# Fitting a minibinder to a HesB-like selenoprotein

A surface built from both helix and sheet poses two chemical problems at once. Its nonpolar side chains must be covered by partners of matching shape, while any polar group that gives up water needs a hydrogen bond in return. Here an 85-residue minibinder faced such a surface on a HesB-like selenoprotein from Peptostreptococcaceae. All structures and outcomes were computed, with each modelled complex judged at its interface, and none was measured.

Target: MENVISIDKKASDELKSILSSMSINADTIRIFISGMACHGPMFNIAKDEEKSNDYATEFDGIKYVADKALMEEFGGFEIQYLEEDSFHGLYVKPQIVADAGGCGSCSGCH

Starting binder: DDWEIDVIRRGNGKYLALVLREKKDNMERFVFLKAKISKLKTEEGIRKFASALKRYAKELLNFSEEEAEEIKKEAYEMLIEFLRQ

Here is the predicted structure of the unmutated complex.
Amino acid sequence: MENVISIDKKASDELKSILSSMSINADTIRIFISGMACHGPMFNIAKDEEKSNDYATEFDGIKYVADKALMEEFGGFEIQYLEEDSFHGLYVKPQIVADAGGCGSCSGCH
Amino acid sequence: DDWEIDVIRRGNGKYLALVLREKKDNMERFVFLKAKISKLKTEEGIRKFASALKRYAKELLNFSEEEAEEIKKEAYEMLIEFLRQ
């Protein structure tokens, strides 16, 4: 299967550290569509429980899940820990990057 | 309004993390950002950090502009109070 959920070690370590600091007992993390922007759907992570229609994989003690239909539509996901403008955070990137066209005709996307 | 912001000192005291979390539809969604405390010694740096959380609230948690502005204001106030200690 080419459709996978991947996360690098740095991102995994940071996620686990933040969850521990907030006393969130999360052994299952769901990737989901969080919204829709001019440049395509936005994705994020949440604490959830695994469901029967999920793709699931485990990395470093955490199970990462997503609806199988979502995996098929977007080709899988990659969770990255990135620094942007002196801030560090997690980003969820689909393998199939949708291009919804230019934002020139979409007022209020930003 | 089931969102909540936490300010957490990290990295042997060299970093602050802002964590925004929301319980919705029986899920607990969250986003976090870290910044070096050295970048937070000015009002401008603090506002940039709070503004970054606002952007992530809109982009990653799908908050409205109005709610995201409330999140930014609360984050700013919490950072100021935390750093006064």
């Amino acid at each position: 299967m080419e459709n996978v959920i991947s996360i690098d070690k740095k991102a995994s370590d940071e996620l686990k550290s933040i969850l521990s600091s907030m006393s969130i007992n999360a052994d299952t993390i769901r990737i989901f569509i969080s919204g829709m922007a001019c440049h395509g759907p936005m994705f994020n992570i949440a604490k959830d429980e695994e469901k029967s229609n999920d793709y699931a994989t485990e990395f470093d003690g955490i199970k990462y899940v997503a609806d199988k239909a979502l995996m098929e539509e977007f080709g899988g996901f990659e969770i990255q820990y990135l620094e942007e403008d002196s801030f560090h955070g997690l980003y969820v990137k689909p393998q199939i990057v949708a291009d919804a066209g230019g934002c020139g005709s979409c007022s209020g996307c930003h | 309004d089931d969102w909540e912001i936490d300010v957490i000192r990290r990295g042997n005291g060299k970093y602050l993390a802002l964590v925004l979390r929301e319980k919705k539809d029986n899920m607990e969604r969250f986003v976090f950002l870290k910044a070096k405390i050295s970048k937070l010694k000015t009002e401008e740096g603090i506002r940039k950090f709070a503004s970054a959380l606002k952007r992530y609230a809109k982009e990653l948690l799908n908050f409205s502009e109005e709610e995201a502005e409330e999140i930014k204001k609360e984050a700013y106030e919490m950072l100021i109070e935390f750093l006064r200690q």

In the starting model, the binder's third strand ran across the site, making backbone hydrogen bonds with target K47 and H88. Its first two strands met the target helix bearing I18 and M22, and its second helix lay against target F87. Each variant was made from the best design so far, the incumbent, and compared with it. Mutations always refer to the binder.

## The third strand and its neighbours

With R29E, predicted binding improved, and the variant became the incumbent. Glutamate lay against target F32 and A46, just as arginine had. Nearby, binder M27 shifted from target A46 to target F32, and binder L60 reached target M42. The gain belonged to this single mutation, although the contacts did not show why reversing the charge helped.

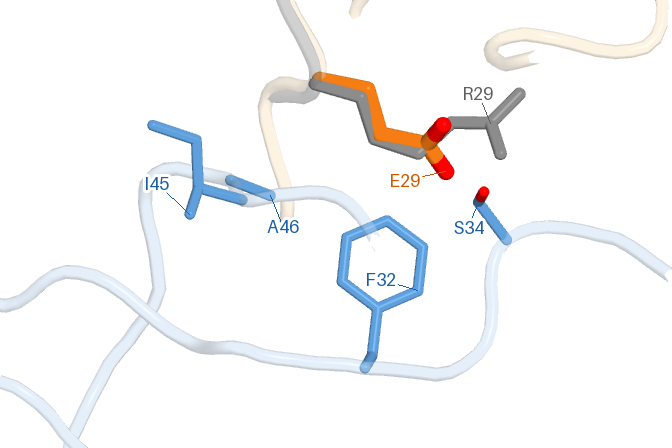
R29E beside target F32, S34, I45 and A46, with the old side chain gray, the new one orange and target residues blue. The close-ups each come from a single predicted structure, whose polar contacts are dashed; the discussion ignores those that don't recur across predictions.

Should the binder carry N26L and K48V, the model indicated, its affinity would fall sharply. No reliable complex emerged. Loop residue N26 had only grazed target K47 and D48, and K48, on the binder's second helix, had grazed target F87. Both mutations made polar positions greasy, but such faint contacts did not explain the loss.

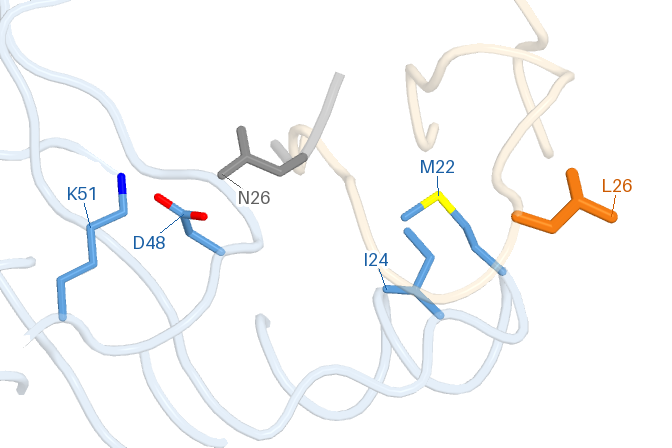
N26L laid onto the earlier design's pose, near target M22, I24, D48 and K51.

Applied together, R10Y, F30Y and F32H were predicted to be highly detrimental, leaving the binding mode uncertain. Binder R10 had formed a salt bridge with target E14 and a hydrogen bond with S17. Binder F30 had nestled among target L15, L19, I45 and A46, and binder F32 against E14, I18 and L90. Adding polar atoms to these largely nonpolar sites was plausibly costly, though the blame could not be divided.

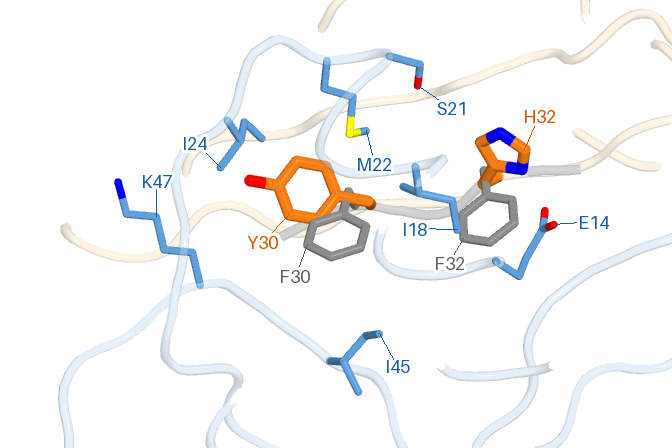
F30Y and F32H among target E14, I18, M22 and I45.

With A17L, V19N and F32N, predicted binding weakened greatly, and the model could not place the binder with confidence. On the binder's second strand, A17 had skimmed target I18, while V19 covered I18 and M22. Asparagines at 19 and 32 probably offered poor cover for this hydrophobic helix face, and the larger leucine may have crowded it.

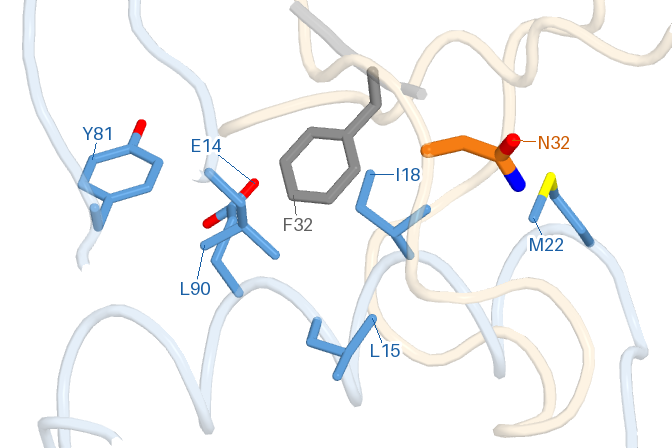
F32N laid onto the earlier design's pose, near target E14, I18, Y81 and L90.

For a binder carrying F30H and E59V, expected affinity fell steeply, with no dependable docked structure. Binder E59, on the second helix, had hardly met target S34 and M42. The likelier cause was therefore position 30, where a smaller, polar ring replaced phenylalanine in a pocket of leucine and isoleucine side chains.

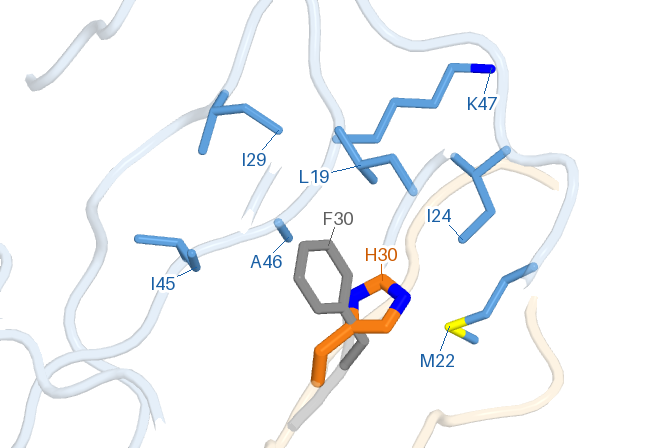
F30H among target L19, I29, I45 and A46.

## The flanks of the strand contact

The pair M27W and K39Y was predicted to be very harmful, and the complex lost definition. Binder M27 had rested between target F32 and D48, whereas K39, on the first helix, only brushed target S86. A rigid indole may not have fitted where flexible methionine did, but the mutations were not tested separately.

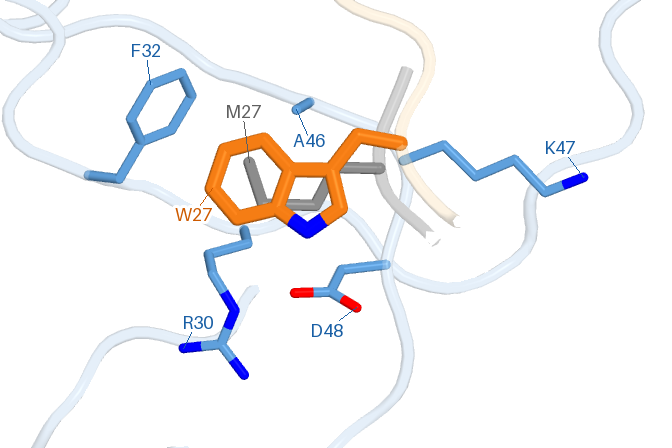
M27W near target R30, F32, A46 and D48.

With E28K and Y56G, modelled binding weakened severely, and no trustworthy arrangement was found. Binder E28 had paired with target K47 through the backbone, which lysine could also do, though at the price of bringing like charges together. Glycine removed binder Y56's hydrogen bonds to target E84 and Y91 and may also have loosened the second helix.

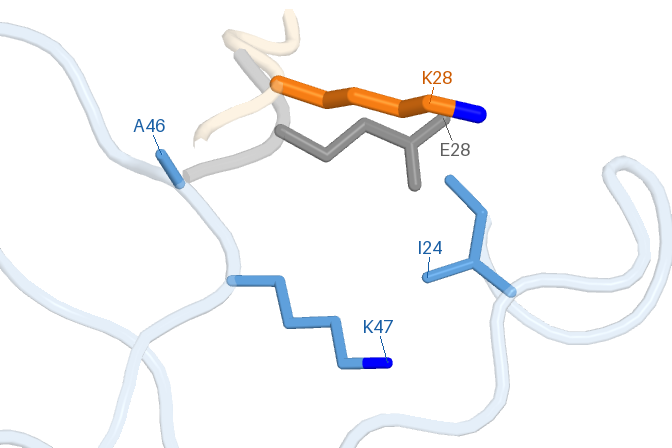
E28K beside target I24, A46 and K47.

Were the binder to carry I8T and F30W, its predicted affinity would drop sharply. Its position on the target became uncertain. Binder I8, on the first strand, had leaned on target S21, and threonine offered less nonpolar surface there. Tryptophan kept position 30 aromatic but may have been too large to sit comfortably between target L19 and I45.

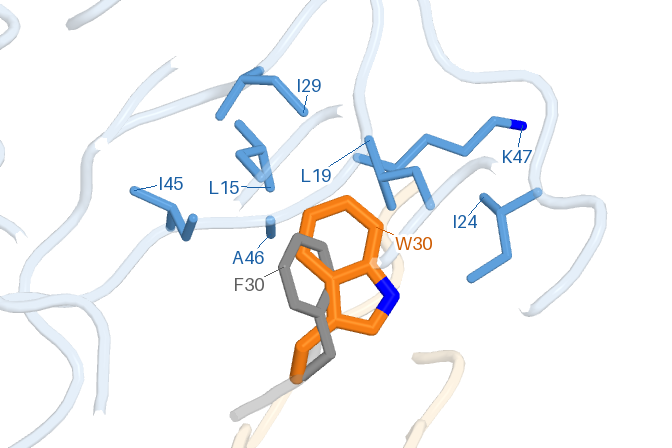
F30W among target L15, L19, I29 and I45.

In combination, I8W and F32V were predicted to be strongly detrimental, again without a credible complex. The first added considerable bulk beside target S21. The second kept binder position 32 hydrophobic but shortened it, probably leaving target I18 and L90 poorly covered.

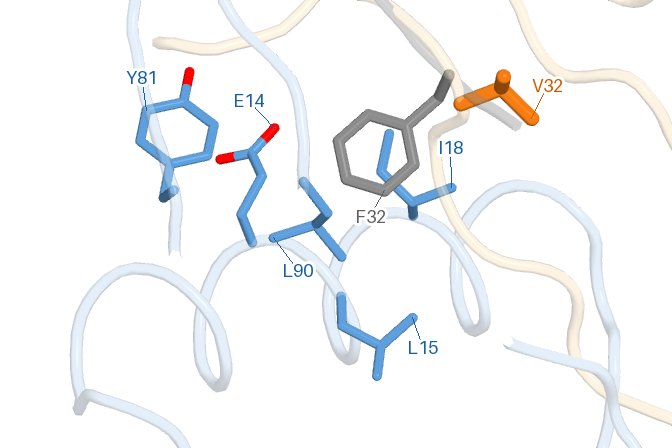
F32V laid onto the earlier design's pose, near target E14, I18, Y81 and L90.

With D6E and E29R, computed binding weakened, and the incumbent stayed. Binder position 6 remained at the fringe of target M22. The restored arginine touched target F32 but lost A46, and binder M27 moved back from target F32 to A46. Although binder Y56 gained contact with target Y91, the result agreed with the earlier preference for glutamate at 29.

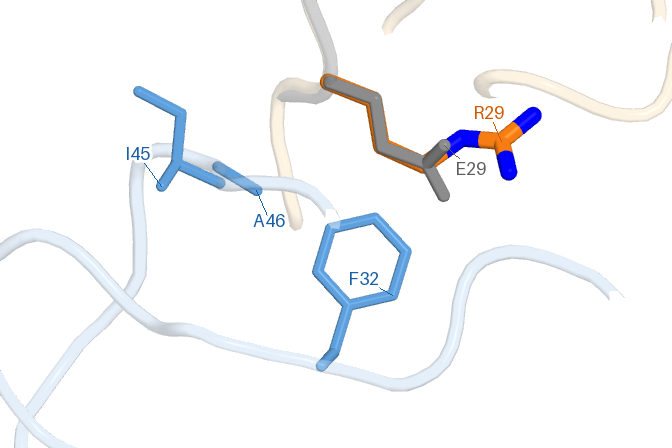
E29R beside target F32, I45 and A46.

## Along the third strand and second helix

Should the binder carry E28L and L33V, its affinity was predicted to rise, and both mutations were kept. Leucine 28 preserved the backbone pairing with target K47 while adding side-chain contact with I24 and K47. Valine 33 met target F87, where the old leucine had merely grazed H88. Binder F30 also reached target M22, though binder L60 left M42. Broader nonpolar contact along the strand was a reasonable explanation, with neither mutation isolated.

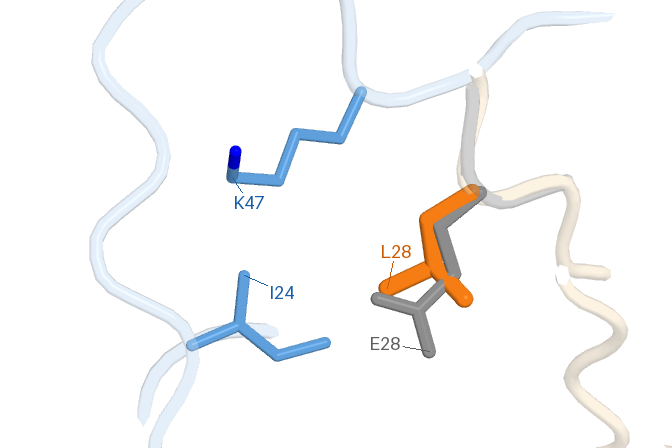
E28L beside target I24 and K47.

Applied to the new incumbent, N26D and F49M were predicted to be neutral and were not adopted. Aspartate 26 stayed as marginal to target K47 and D48 as asparagine had been. Methionine 49 maintained contact with target F87, which binder K48 now also touched. An aromatic ring thus seemed dispensable at 49.

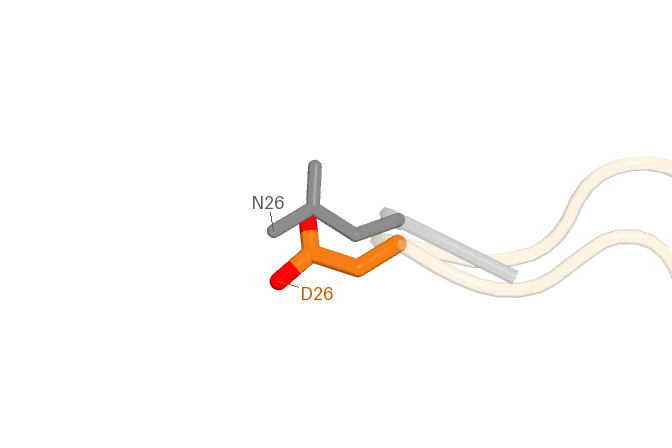
N26D, with no target residue close enough to be drawn.

With D6E and F32L, predicted binding weakened greatly, and the binder had no well-defined placement. Position 6 had scarcely reached target M22, whereas binder F32 had covered target I18 and L90. Since D6E had earlier appeared in a milder setback, leucine was the stronger suspect. Hydrophobicity alone apparently could not replace the broad phenyl ring.

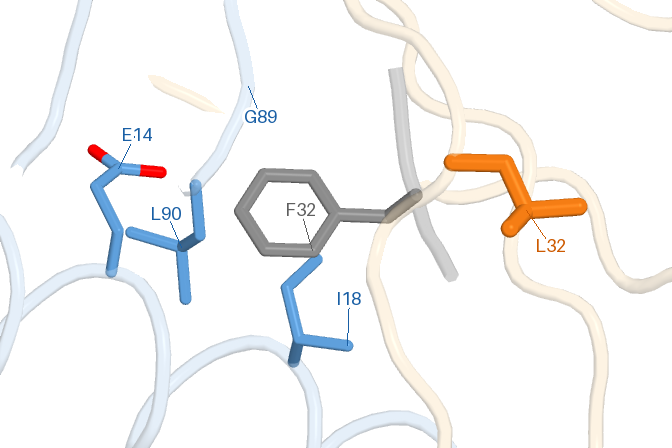
F32L laid onto the earlier design's pose, near target E14, I18, G89 and L90.

Given K48E and L60Y, the binder's expected affinity fell a long way, and no convincing complex formed in the model. Binder K48 had been peripheral to target F87, and binder L60 had loosely bordered target S34, M42, F43 and N44. A tyrosine ring might have crowded those strands, but these light contacts left the cause unresolved.

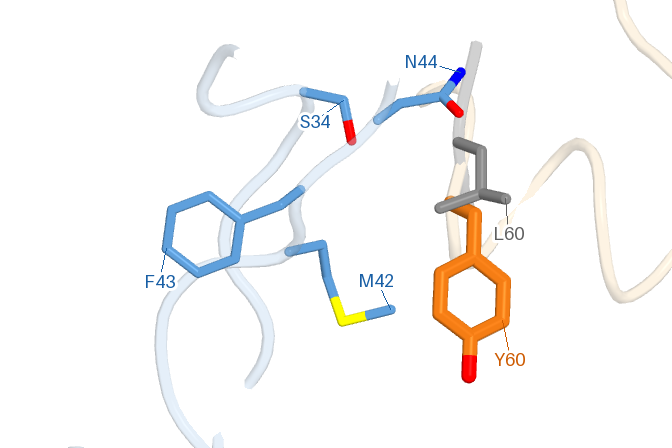
L60Y laid onto the earlier design's pose, near target S34, M42, F43 and N44.

## The polar rim

Together, V31S and Y56R were predicted to be beneficial, and they were carried forward. Serine 31 made no lasting target contact, where valine had brushed target N44. Arginine 56 kept tyrosine's hydrogen bond to target Y91, lay against that residue, and added a bond to the backbone of L90. Binder K34 gained contact with target H88 and the backbone of binder L60 bonded to N44, while binder V33 left F87. Arginine's long reach and hydrogen-bond donors suggested it as the main contributor, though serine's share was unknown.

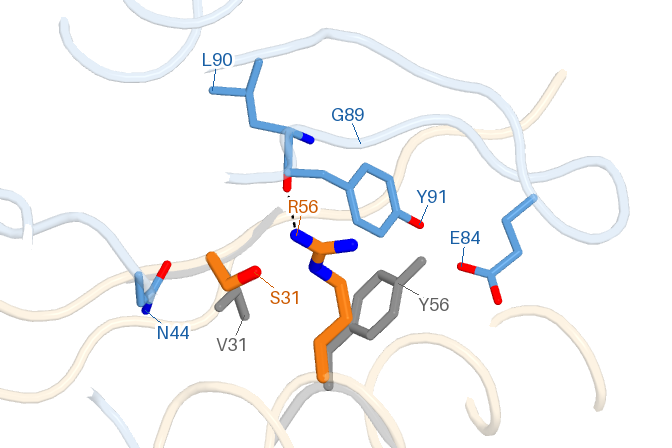
Y56R and V31S near target N44, G89, L90 and Y91.

With R10T and E59G, predicted binding held steady, and the incumbent was retained. Threonine 10 lost arginine's hydrogen bond and contact with target S17, glycine 59 remained barely within reach of target M42, and binder K34 lost its packing against target H88. These rim contacts appeared to contribute little.

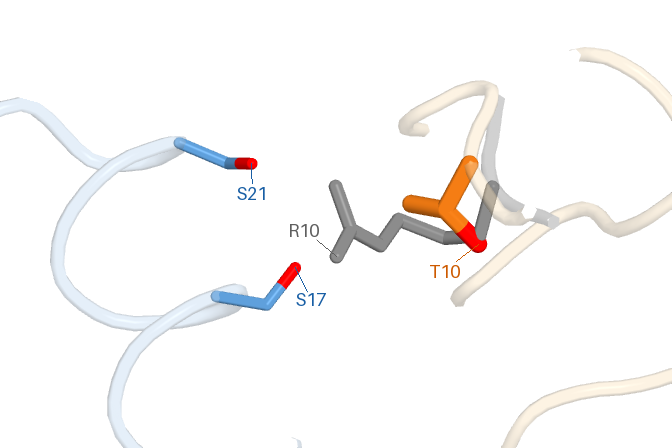
R10T near target S17 and S21.

Should the binder carry F30W and F49L, its modelled affinity would fall sharply. Tryptophan kept the contacts with target L15, L19, I29, I45 and A46 and even added M22, while leucine 49 largely withdrew from target F87. Either a strained pocket or the uncovered F87 could have been responsible. Touching more of the target did not guarantee a better fit.

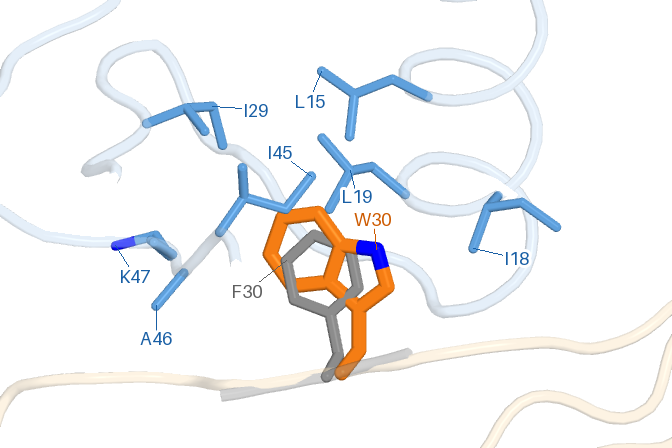
F30W among target L15, I18, L19, I29 and I45.

Applied as a group, R10K, A35T and L60Q were predicted to be beneficial, and all were kept. Lysine 10 hydrogen-bonded to target S21 as well as S17. Threonine 35 retained alanine's contact with target F87 and added a bond to the backbone of S86. Glutamine 60 gave up leucine's interactions with target N44, kept the backbone bond to S34, and bonded to the backbone of L90. Binder E29 now bonded to target N44, binder F32 reached Y81, and binder V33 regained F87, though binder K34 lost its packing on H88. The richer hydrogen bonding plausibly helped, but no single mutation could be credited.

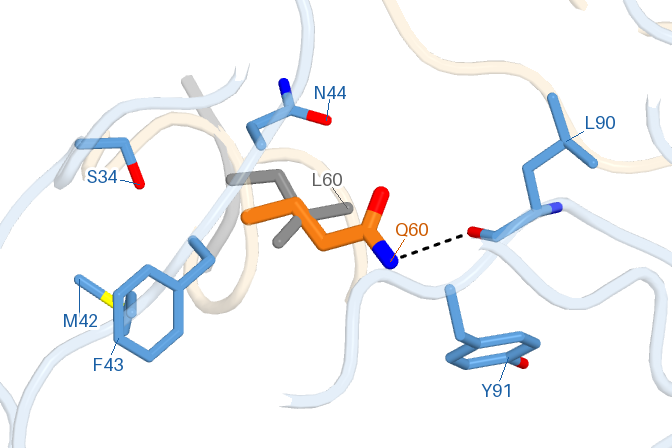
L60Q near target S34, M42, N44, L90 and Y91.

## What the target wants from a binder

That variant was the best overall, with a confidently modelled interface and predicted binding far better than at the start. It carried R10K, E28L, R29E, V31S, L33V, A35T, Y56R and L60Q.

Final binder: DDWEIDVIRKGNGKYLALVLREKKDNMLEFSFVKTKISKLKTEEGIRKFASALKRRAKEQLNFSEEEAEEIKKEAYEMLIEFLRQ

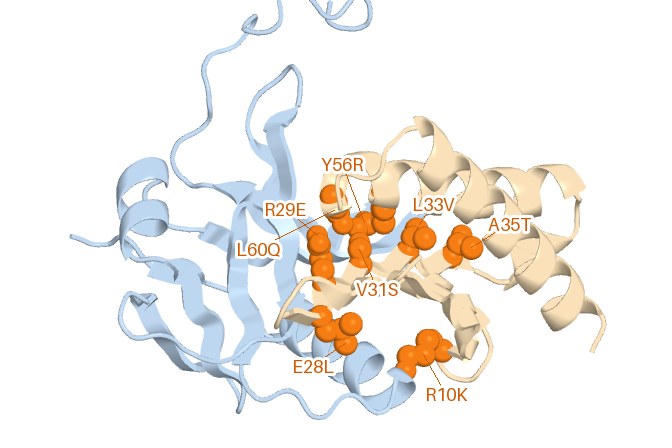
The whole final complex, with the target pale blue, the binder pale orange and side chains that differ from the start as orange spheres.

The predictions favored a strand held by backbone bonds from binder positions 28 and 34 to target K47 and H88, with two phenylalanines between them. Binder F30 filled the pocket of target L15, L19, I29 and I45, and binder F32 covered I18, Y81 and L90. Every variant that replaced either fared far worse, although each also carried other mutations.

Around this core, the models favored nonpolar cover: binder V19 over target I18 and M22, L28 against I24, and V33 with phenylalanine or methionine at 49 against F87. Glutamate was preferred to arginine at 29, the only preference shown by a lone mutation. At the rim, the favored designs offered hydrogen-bond donors to the target backbone, from binder T35 to S86 and from R56 and Q60 to L90. Position 10 was more forgiving.

The predictions argued chiefly against polar, smaller or bulkier replacements for the two phenylalanines and, more tentatively, against large rings at binder positions 8, 27 and 60 or glycine at 56.